# Reading a minibinder interface on a VapC toxin

The surface covered by this binder combines nonpolar side chains on several helices with exposed loops and scattered acidic groups. It belongs to a VapC family toxin from a type II toxin-antitoxin system of Sphaerotilaceae, and the 66-residue minibinder meets it with two helices. All structures and binding effects here are computed, and none has been tested experimentally.

Target sequence: MNPLFTRGLDGEPLQWLLDTNIVSELCRPAPDGGVLRQYERHAASSGLPAPVWHELNFGCLRMPEGKRKSQLTEFLQMVIEPLPRLPYDGTAAMVHARLRAEMALQGRVMPLLDGQIAAVAIASGCTLVTRNVRDFASLPGLRLVNWFEDT

Starting binder: REELLEEAKERYENYYKKLERLVKYFEELKKNGSPEEEREGVREFIRIFAKILLRLSRAIKKLEKE

This is the structural model for those sequences.
Amino acid sequence: MNPLFTRGLDGEPLQWLLDTNIVSELCRPAPDGGVLRQYERHAASSGLPAPVWHELNFGCLRMPEGKRKSQLTEFLQMVIEPLPRLPYDGTAAMVHARLRAEMALQGRVMPLLDGQIAAVAIASGCTLVTRNVRDFASLPGLRLVNWFEDT
Amino acid sequence: REELLEEAKERYENYYKKLERLVKYFEELKKNGSPEEEREGVREFIRIFAKILLRLSRAIKKLEKE
Repeated sequence: MNPLFTRGLDGEPLQWLLDTNIVSELCRPAPDGGVLRQYERHAASSGLPAPVWHELNFGCLRMPEGKRKSQLTEFLQMVIEPLPRLPYDGTAAMVHARLRAEMALQGRVMPLLDGQIAAVAIASGCTLVTRNVRDFASLPGLRLVNWFEDT
Repeated sequence: REELLEEAKERYENYYKKLERLVKYFEELKKNGSPEEEREGVREFIRIFAKILLRLSRAIKKLEKE
């Protein structure tokens, strides 16, 4: 297993954390051109939350044996594995707990995985890259960008 | 600094190995007659990883001078 890295290629803090839908797009046979351009531009300072790594690998491992599973397995190992994976650690867990408590006082519940992803991004000071900006838009302290909407 | 240099070297080696796998995968797609769009996608990642390796090489060189 390769060492877990938590910094950009030049030793600076990461700036971008990729949500599952962005990483999944990178693994498609013909990825969206905008997502590819943004990844190329920002790859040196990009990573993913450990919960996203878990979700991608779980999704892959549960696929029936066959060509598509083999292709996704290979892409996760070739393209995604070298990216830093930021942990859901004690700091992220405290951020997550506070966020959940605030939402609960408003009668709102966020899916557990989305909450973990948001908490890692907030705790690390990274911008969360996601296609589902609406799902995260109400969370205080979270910066969002959608690489499908290339600018 | 010594930790940053060792980290950069490890990342370089990992990306270099991944680039080799990407090139092999590209050749397999050609051999199997895969759609051109799929081959073009893989070619883009080959180009991206080559640029990453250049960036890491420069970072390593800079760290070794300091």

Each candidate makes a change to the binder and is compared with the incumbent, the best design so far.

## Around target M78 and P29

Q: What does Y25W do in the binder's first helix?

A: It is predicted to weaken binding. Tryptophan rests on target M78 as tyrosine does, but binder K18 loses its packing on target Q77, and binder E38 leaves target P29. The larger ring may nudge its neighbors out of place.

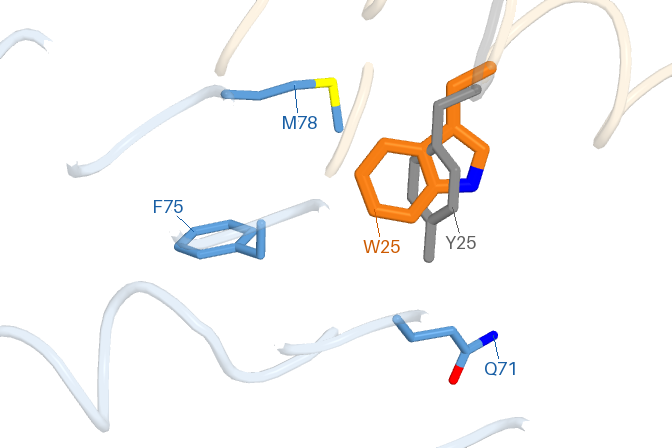
Y25W beside target Q71, F75 and M78, with the old side chain gray, the new one orange and target residues blue. Throughout, dashed lines are the polar contacts of just the one model drawn; only those that persist from model to model count as bonds in the text.

Q: How does E38L fare in the second helix?

A: The predicted effect is strongly negative. Glutamate lies against target P29, whereas the leucine candidate has no reliable pose. Leucine might seem a natural partner for proline, but this site may need a polar tip.

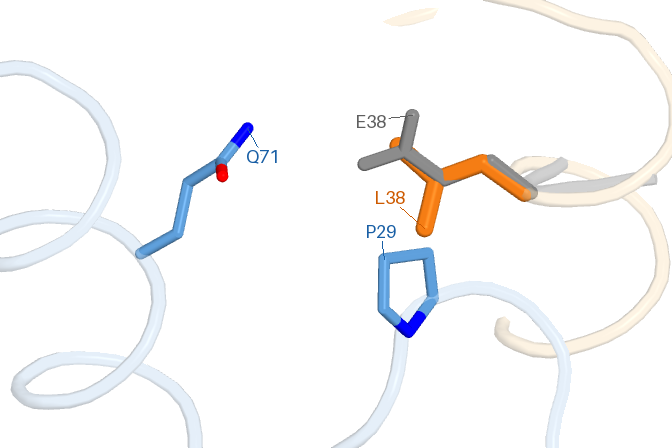
E38L laid onto the earlier design's pose, near target P29 and Q71.

Q: What follows from R21M in the first helix?

A: It is predicted to be advantageous, and the candidate becomes the incumbent. Arginine packs on target M78 and forms a salt bridge with target E74; methionine keeps only the packing. A flexible, nonpolar contact with M78 seems to be worth more than the charge pair.

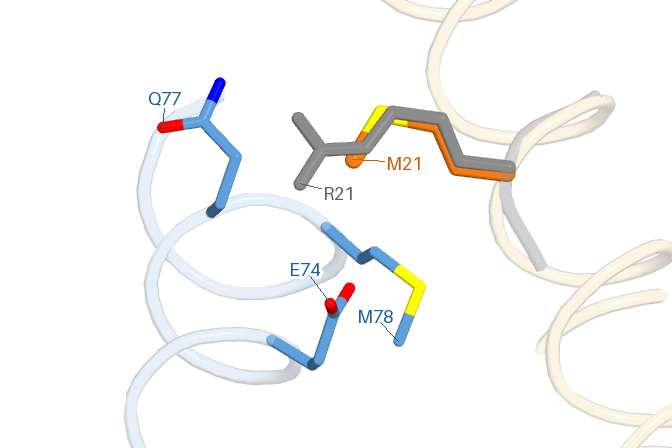
R21M with target E74, Q77 and M78.

## Along the binder's second helix

Q: What is the effect of I48V?

A: This change is predicted to be very damaging. Isoleucine sits against target Y39 and E40, and with valine the complex cannot be modeled confidently. The shorter side chain may fail to reach that target helix.

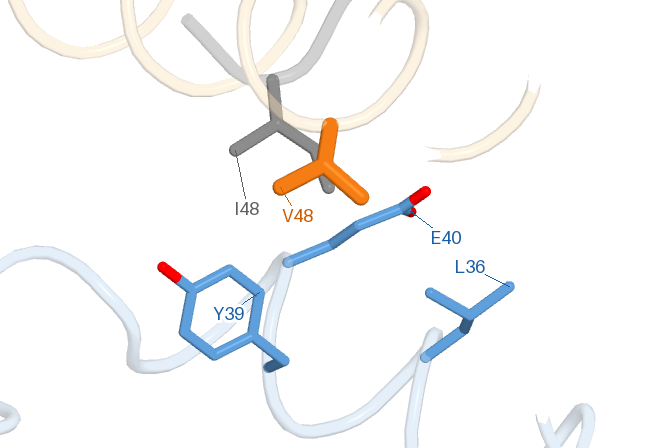
I48V with target L36, Y39 and E40.

Q: What happens with E38Y?

A: Binding is predicted to weaken sharply. In the incumbent, glutamate touches target P29 and also hydrogen-bonds to target Q71. Tyrosine leaves the pose uncertain, as leucine does, suggesting that a largely nonpolar side chain cannot replace the carboxylate.

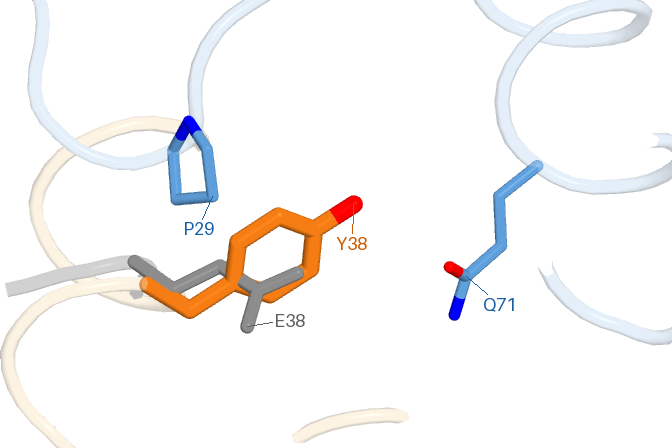
E38Y beside target P29 and Q71.

Q: How does E44R compare with the incumbent?

A: Its predicted effect is negative. Both side chains pack on target L36, and arginine turns a like-charge encounter with target E40 into a salt bridge. However, binder Y25 loses contact with target F75, a loss that may outweigh the better charge match.

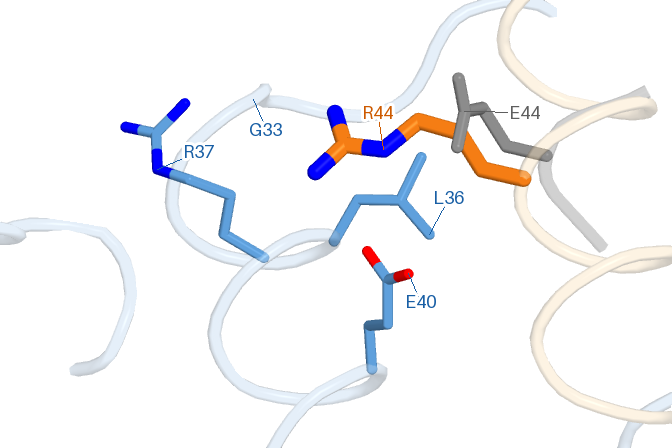
E44R among target G33, L36, R37 and E40.

Q: What does L56V do?

A: It is predicted to weaken binding greatly. Leucine meets target L9 on a loop near the target's N-terminus, while valine yields no dependable pose. Shorter reach and valine's lower preference for helices could both contribute.

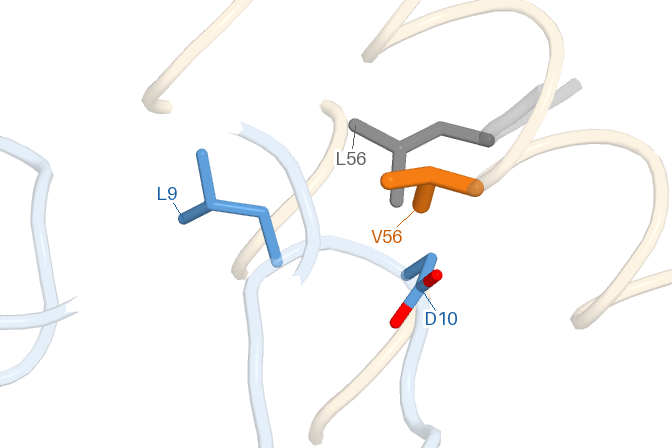
L56V near target L9 and D10.

Q: What comes of K51Y?

A: The predicted effect is strongly negative. Lysine's salt bridge with target E40 disappears, tyrosine finds no lasting partner, and binder R55 stops packing on target A44. A positive charge appears to matter here.

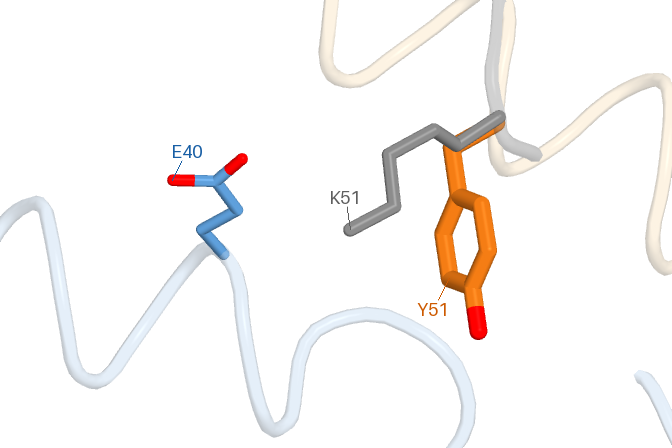
K51Y opposite target E40.

Q: How does F49L fare?

A: It is predicted to be highly damaging. Phenylalanine covers target M78 and V79, but the leucine candidate cannot be placed with confidence. This nonpolar patch probably needs the ring's breadth.

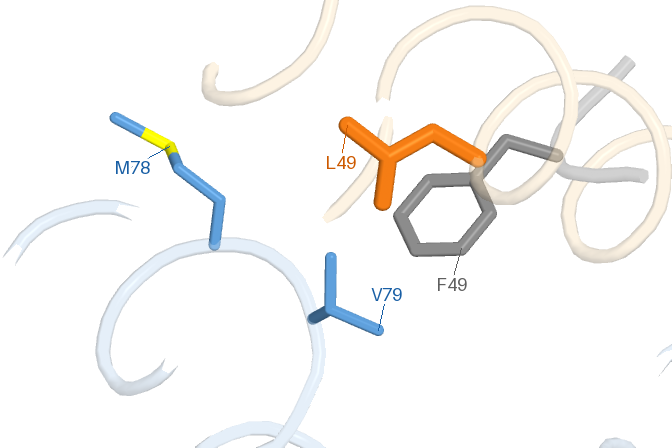
F49L with target M78 and V79.

## The target's N-terminal loop and nonpolar helical surface

Q: What is the effect of L4R, near the start of the binder?

A: It is predicted to be tolerated, with essentially no difference, and the incumbent stays. Leucine only grazes target R7 and G11, and arginine makes no persistent contact. The position seems too peripheral to matter much.

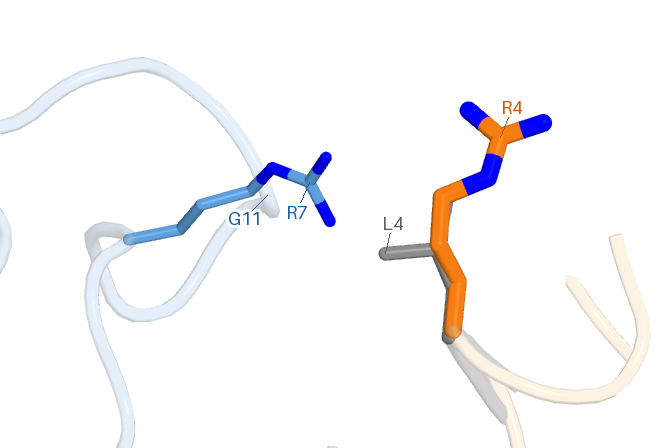
L4R near target R7 and G11.

Q: What happens with M21Y?

A: A large loss of binding is predicted. Methionine lies on target M78, whereas tyrosine gives no trustworthy pose. A broad, rigid ring may not fit where the slender chains of arginine and methionine do.

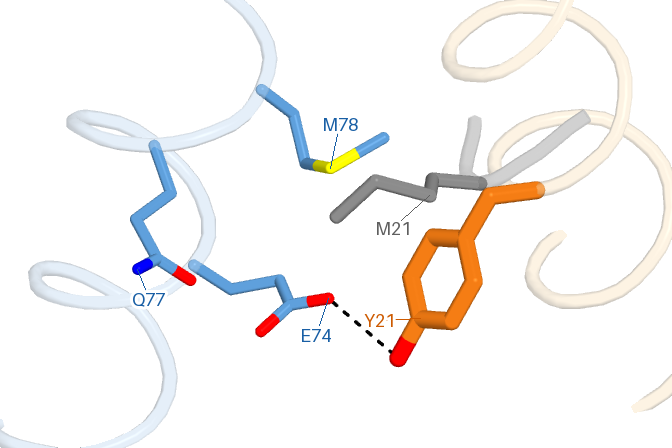
M21Y beside target E74, Q77 and M78.

Q: What does F45Y do in the second helix?

A: It is predicted to strengthen binding, and this candidate, which retains R21M, becomes the incumbent. Tyrosine keeps phenylalanine's packing on target L26, L36, Y39, F75 and V79, reaches target P31 as well, and hydrogen-bonds to the backbone of L26. Elsewhere, binder E37 gains contact with target A30 and binder I48 with target L36, while binder F49 leaves target V79. The hydroxyl probably helps by finding a polar partner at the edge of a nonpolar pocket.

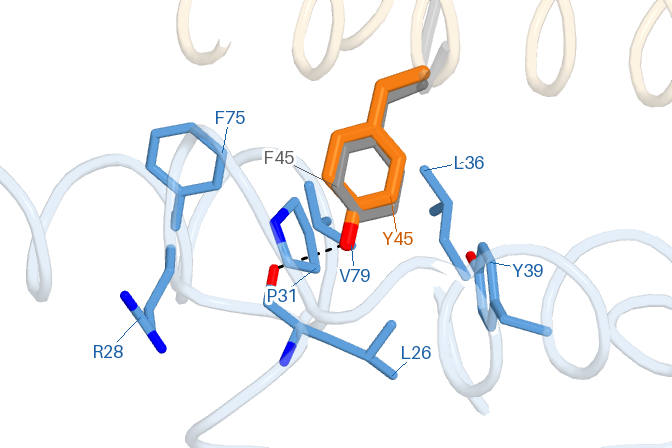
F45Y surrounded by target L26, R28, P31, L36, Y39, F75 and V79.

## The first helix opposite target Q71 to P82

Q: How does K18A fare?

A: The predicted effect is strongly negative. Lysine runs along target Q77, M78 and P82, hydrogen-bonds to the Q77 backbone and forms a salt bridge with target E81. Alanine has neither the length nor the charge for this, which may explain why its pose is uncertain.

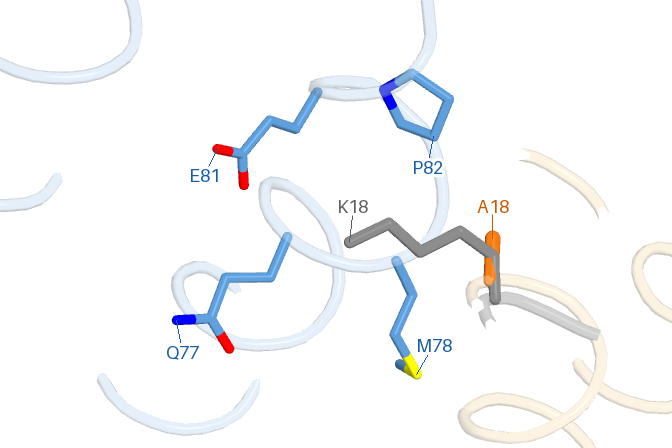
K18A with target Q77, M78, E81 and P82.

Q: What follows from M21N?

A: It is predicted to be very damaging. Methionine now packs on both target Q77 and M78, while asparagine gives no reliable complex. Taken with arginine and tyrosine, this short, polar residue suggests that the site favors a long, flexible side chain without charge.

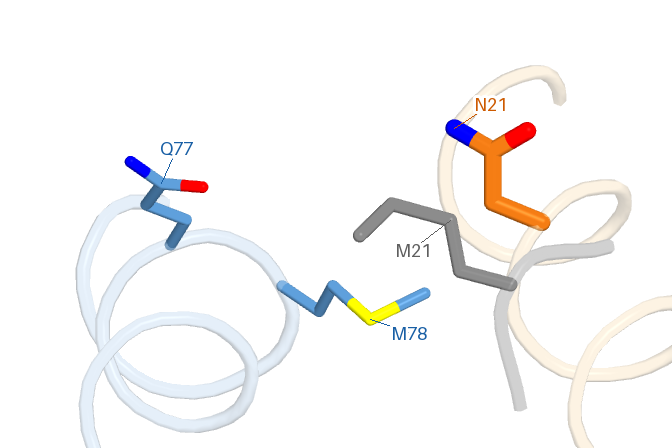
M21N near target Q77 and M78.

Q: What is the effect of Y25K?

A: Binding is predicted to weaken greatly. In the incumbent, tyrosine hydrogen-bonds to target Q71 and packs on target E74, F75 and M78. Lysine keeps only E74, adding a salt bridge to it, and binder F49 regains target V79. Since tryptophan also falls short, tyrosine's particular ring size and hydroxyl seem to suit this site.

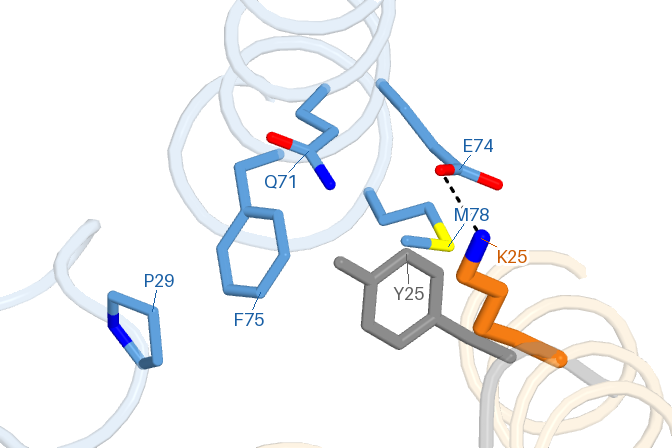
Y25K with target P29, Q71, E74, F75 and M78.

## The target's loops and neighboring helices

Q: What does G41T do in the second helix?

A: It is predicted to be tolerated but brings no clear gain, so it is not carried forward. Glycine hardly meets target P29; threonine hydrogen-bonds to that residue's backbone and packs on target P31. Binder F49 regains target V79, but binder I48 loses target L36, so gains and losses may cancel.

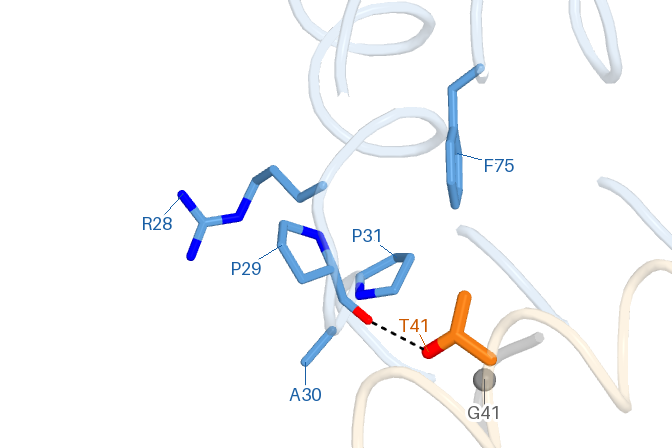
G41T beside target R28, P29, A30, P31 and F75.

Q: How does R11K fare in the first helix?

A: The predicted effect is negative. Lysine preserves the hydrogen bonds to the backbone of target R7 and G8 and the packing on target L9, but loses target F5. Binder E44 also ceases to sit close to the like-charged target E40. Arginine's flat guanidinium group may offer F5 a better packing surface.

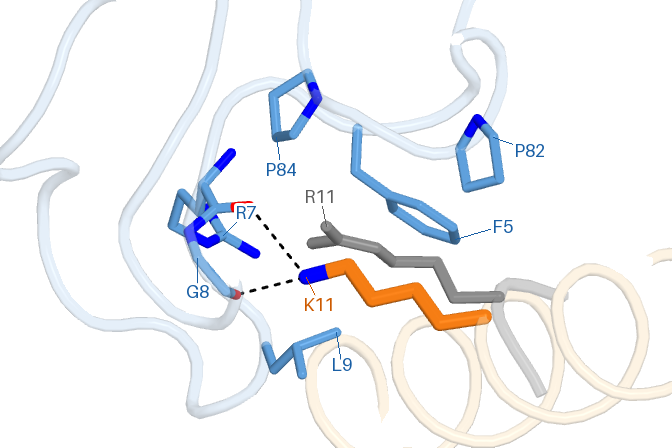
R11K with target F5, R7, G8, L9, P82 and P84.

Q: What does I48V do now that the binder carries Y45?

A: It is again predicted to be highly damaging. Isoleucine here contacts target L36 as well as Y39 and E40, and valine once more leaves the pose in doubt. The same result in both backgrounds suggests that isoleucine's extra reach matters.

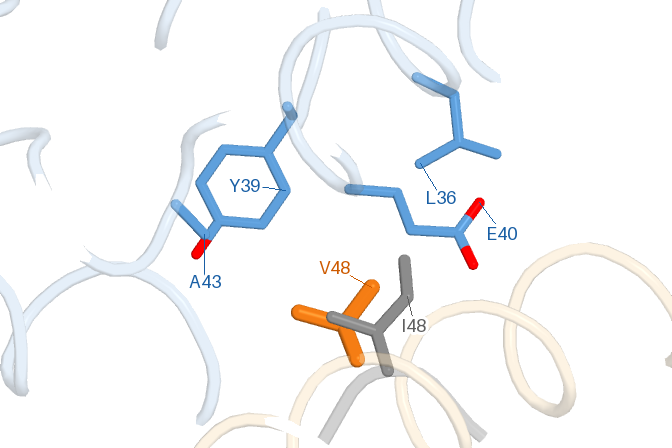
I48V among target L36, Y39, E40 and A43.

Q: What happens with N14S in the first helix?

A: It is predicted to weaken binding markedly. Asparagine hydrogen-bonds to target E81, whereas serine only brushes E81 and target P82, probably because it is too short. Binder M21 also loses target Q77. Renewed contacts of binder E38 with target Q71 and binder F49 with target V79 do not appear to compensate.

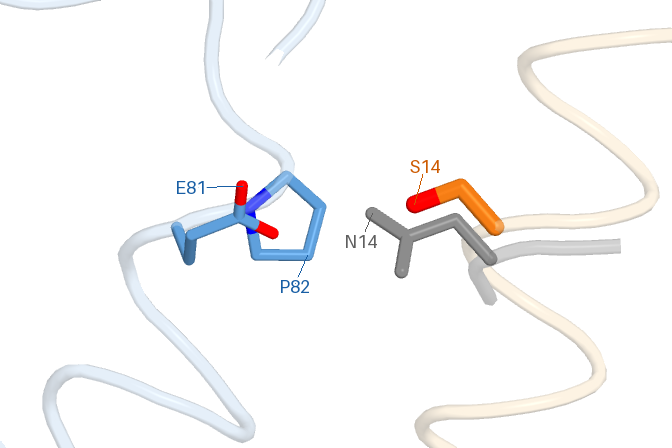
N14S near target E81 and P82.

## What the target wants from a binder

The best design carries R21M+F45Y. It has a confidently modeled interface and is predicted to bind much better than the starting design.

Final binder: REELLEEAKERYENYYKKLEMLVKYFEELKKNGSPEEEREGVREYIRIFAKILLRLSRAIKKLEKE

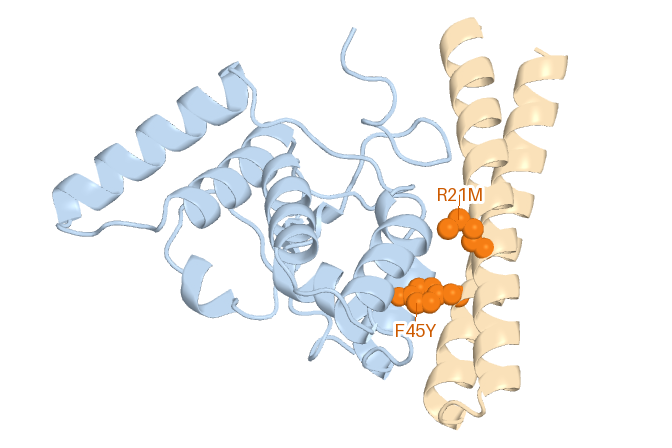
The whole final complex, with the target pale blue, the binder pale orange and the side chains that differ from the start as orange spheres.

The predictions favor a closely fitted nonpolar center. Binder Y45 fills the pocket lined by target L26, L36, Y39, F75 and V79 and bonds to its backbone. Target M78 is best covered by a flexible methionine at binder position 21, tyrosine at 25 and phenylalanine at 49. Binder I48 and L56 appear to need their full length to reach target Y39 and L9, respectively.

Around this center, the predictions favor specific polar side chains on the binder: R11 against the target's N-terminal loop, N14 and K18 toward target E81, E38 beside target P29 and Q71, and K51 opposite target E40. Binder positions 4 and 41 accept the alternatives tried.

The changes to avoid, on this computed evidence, are shortening those contact residues, placing bulkier rings at 21 or 25, replacing E38 or K51 with largely nonpolar groups, and gaining a salt bridge at the expense of packing on target F75 and M78.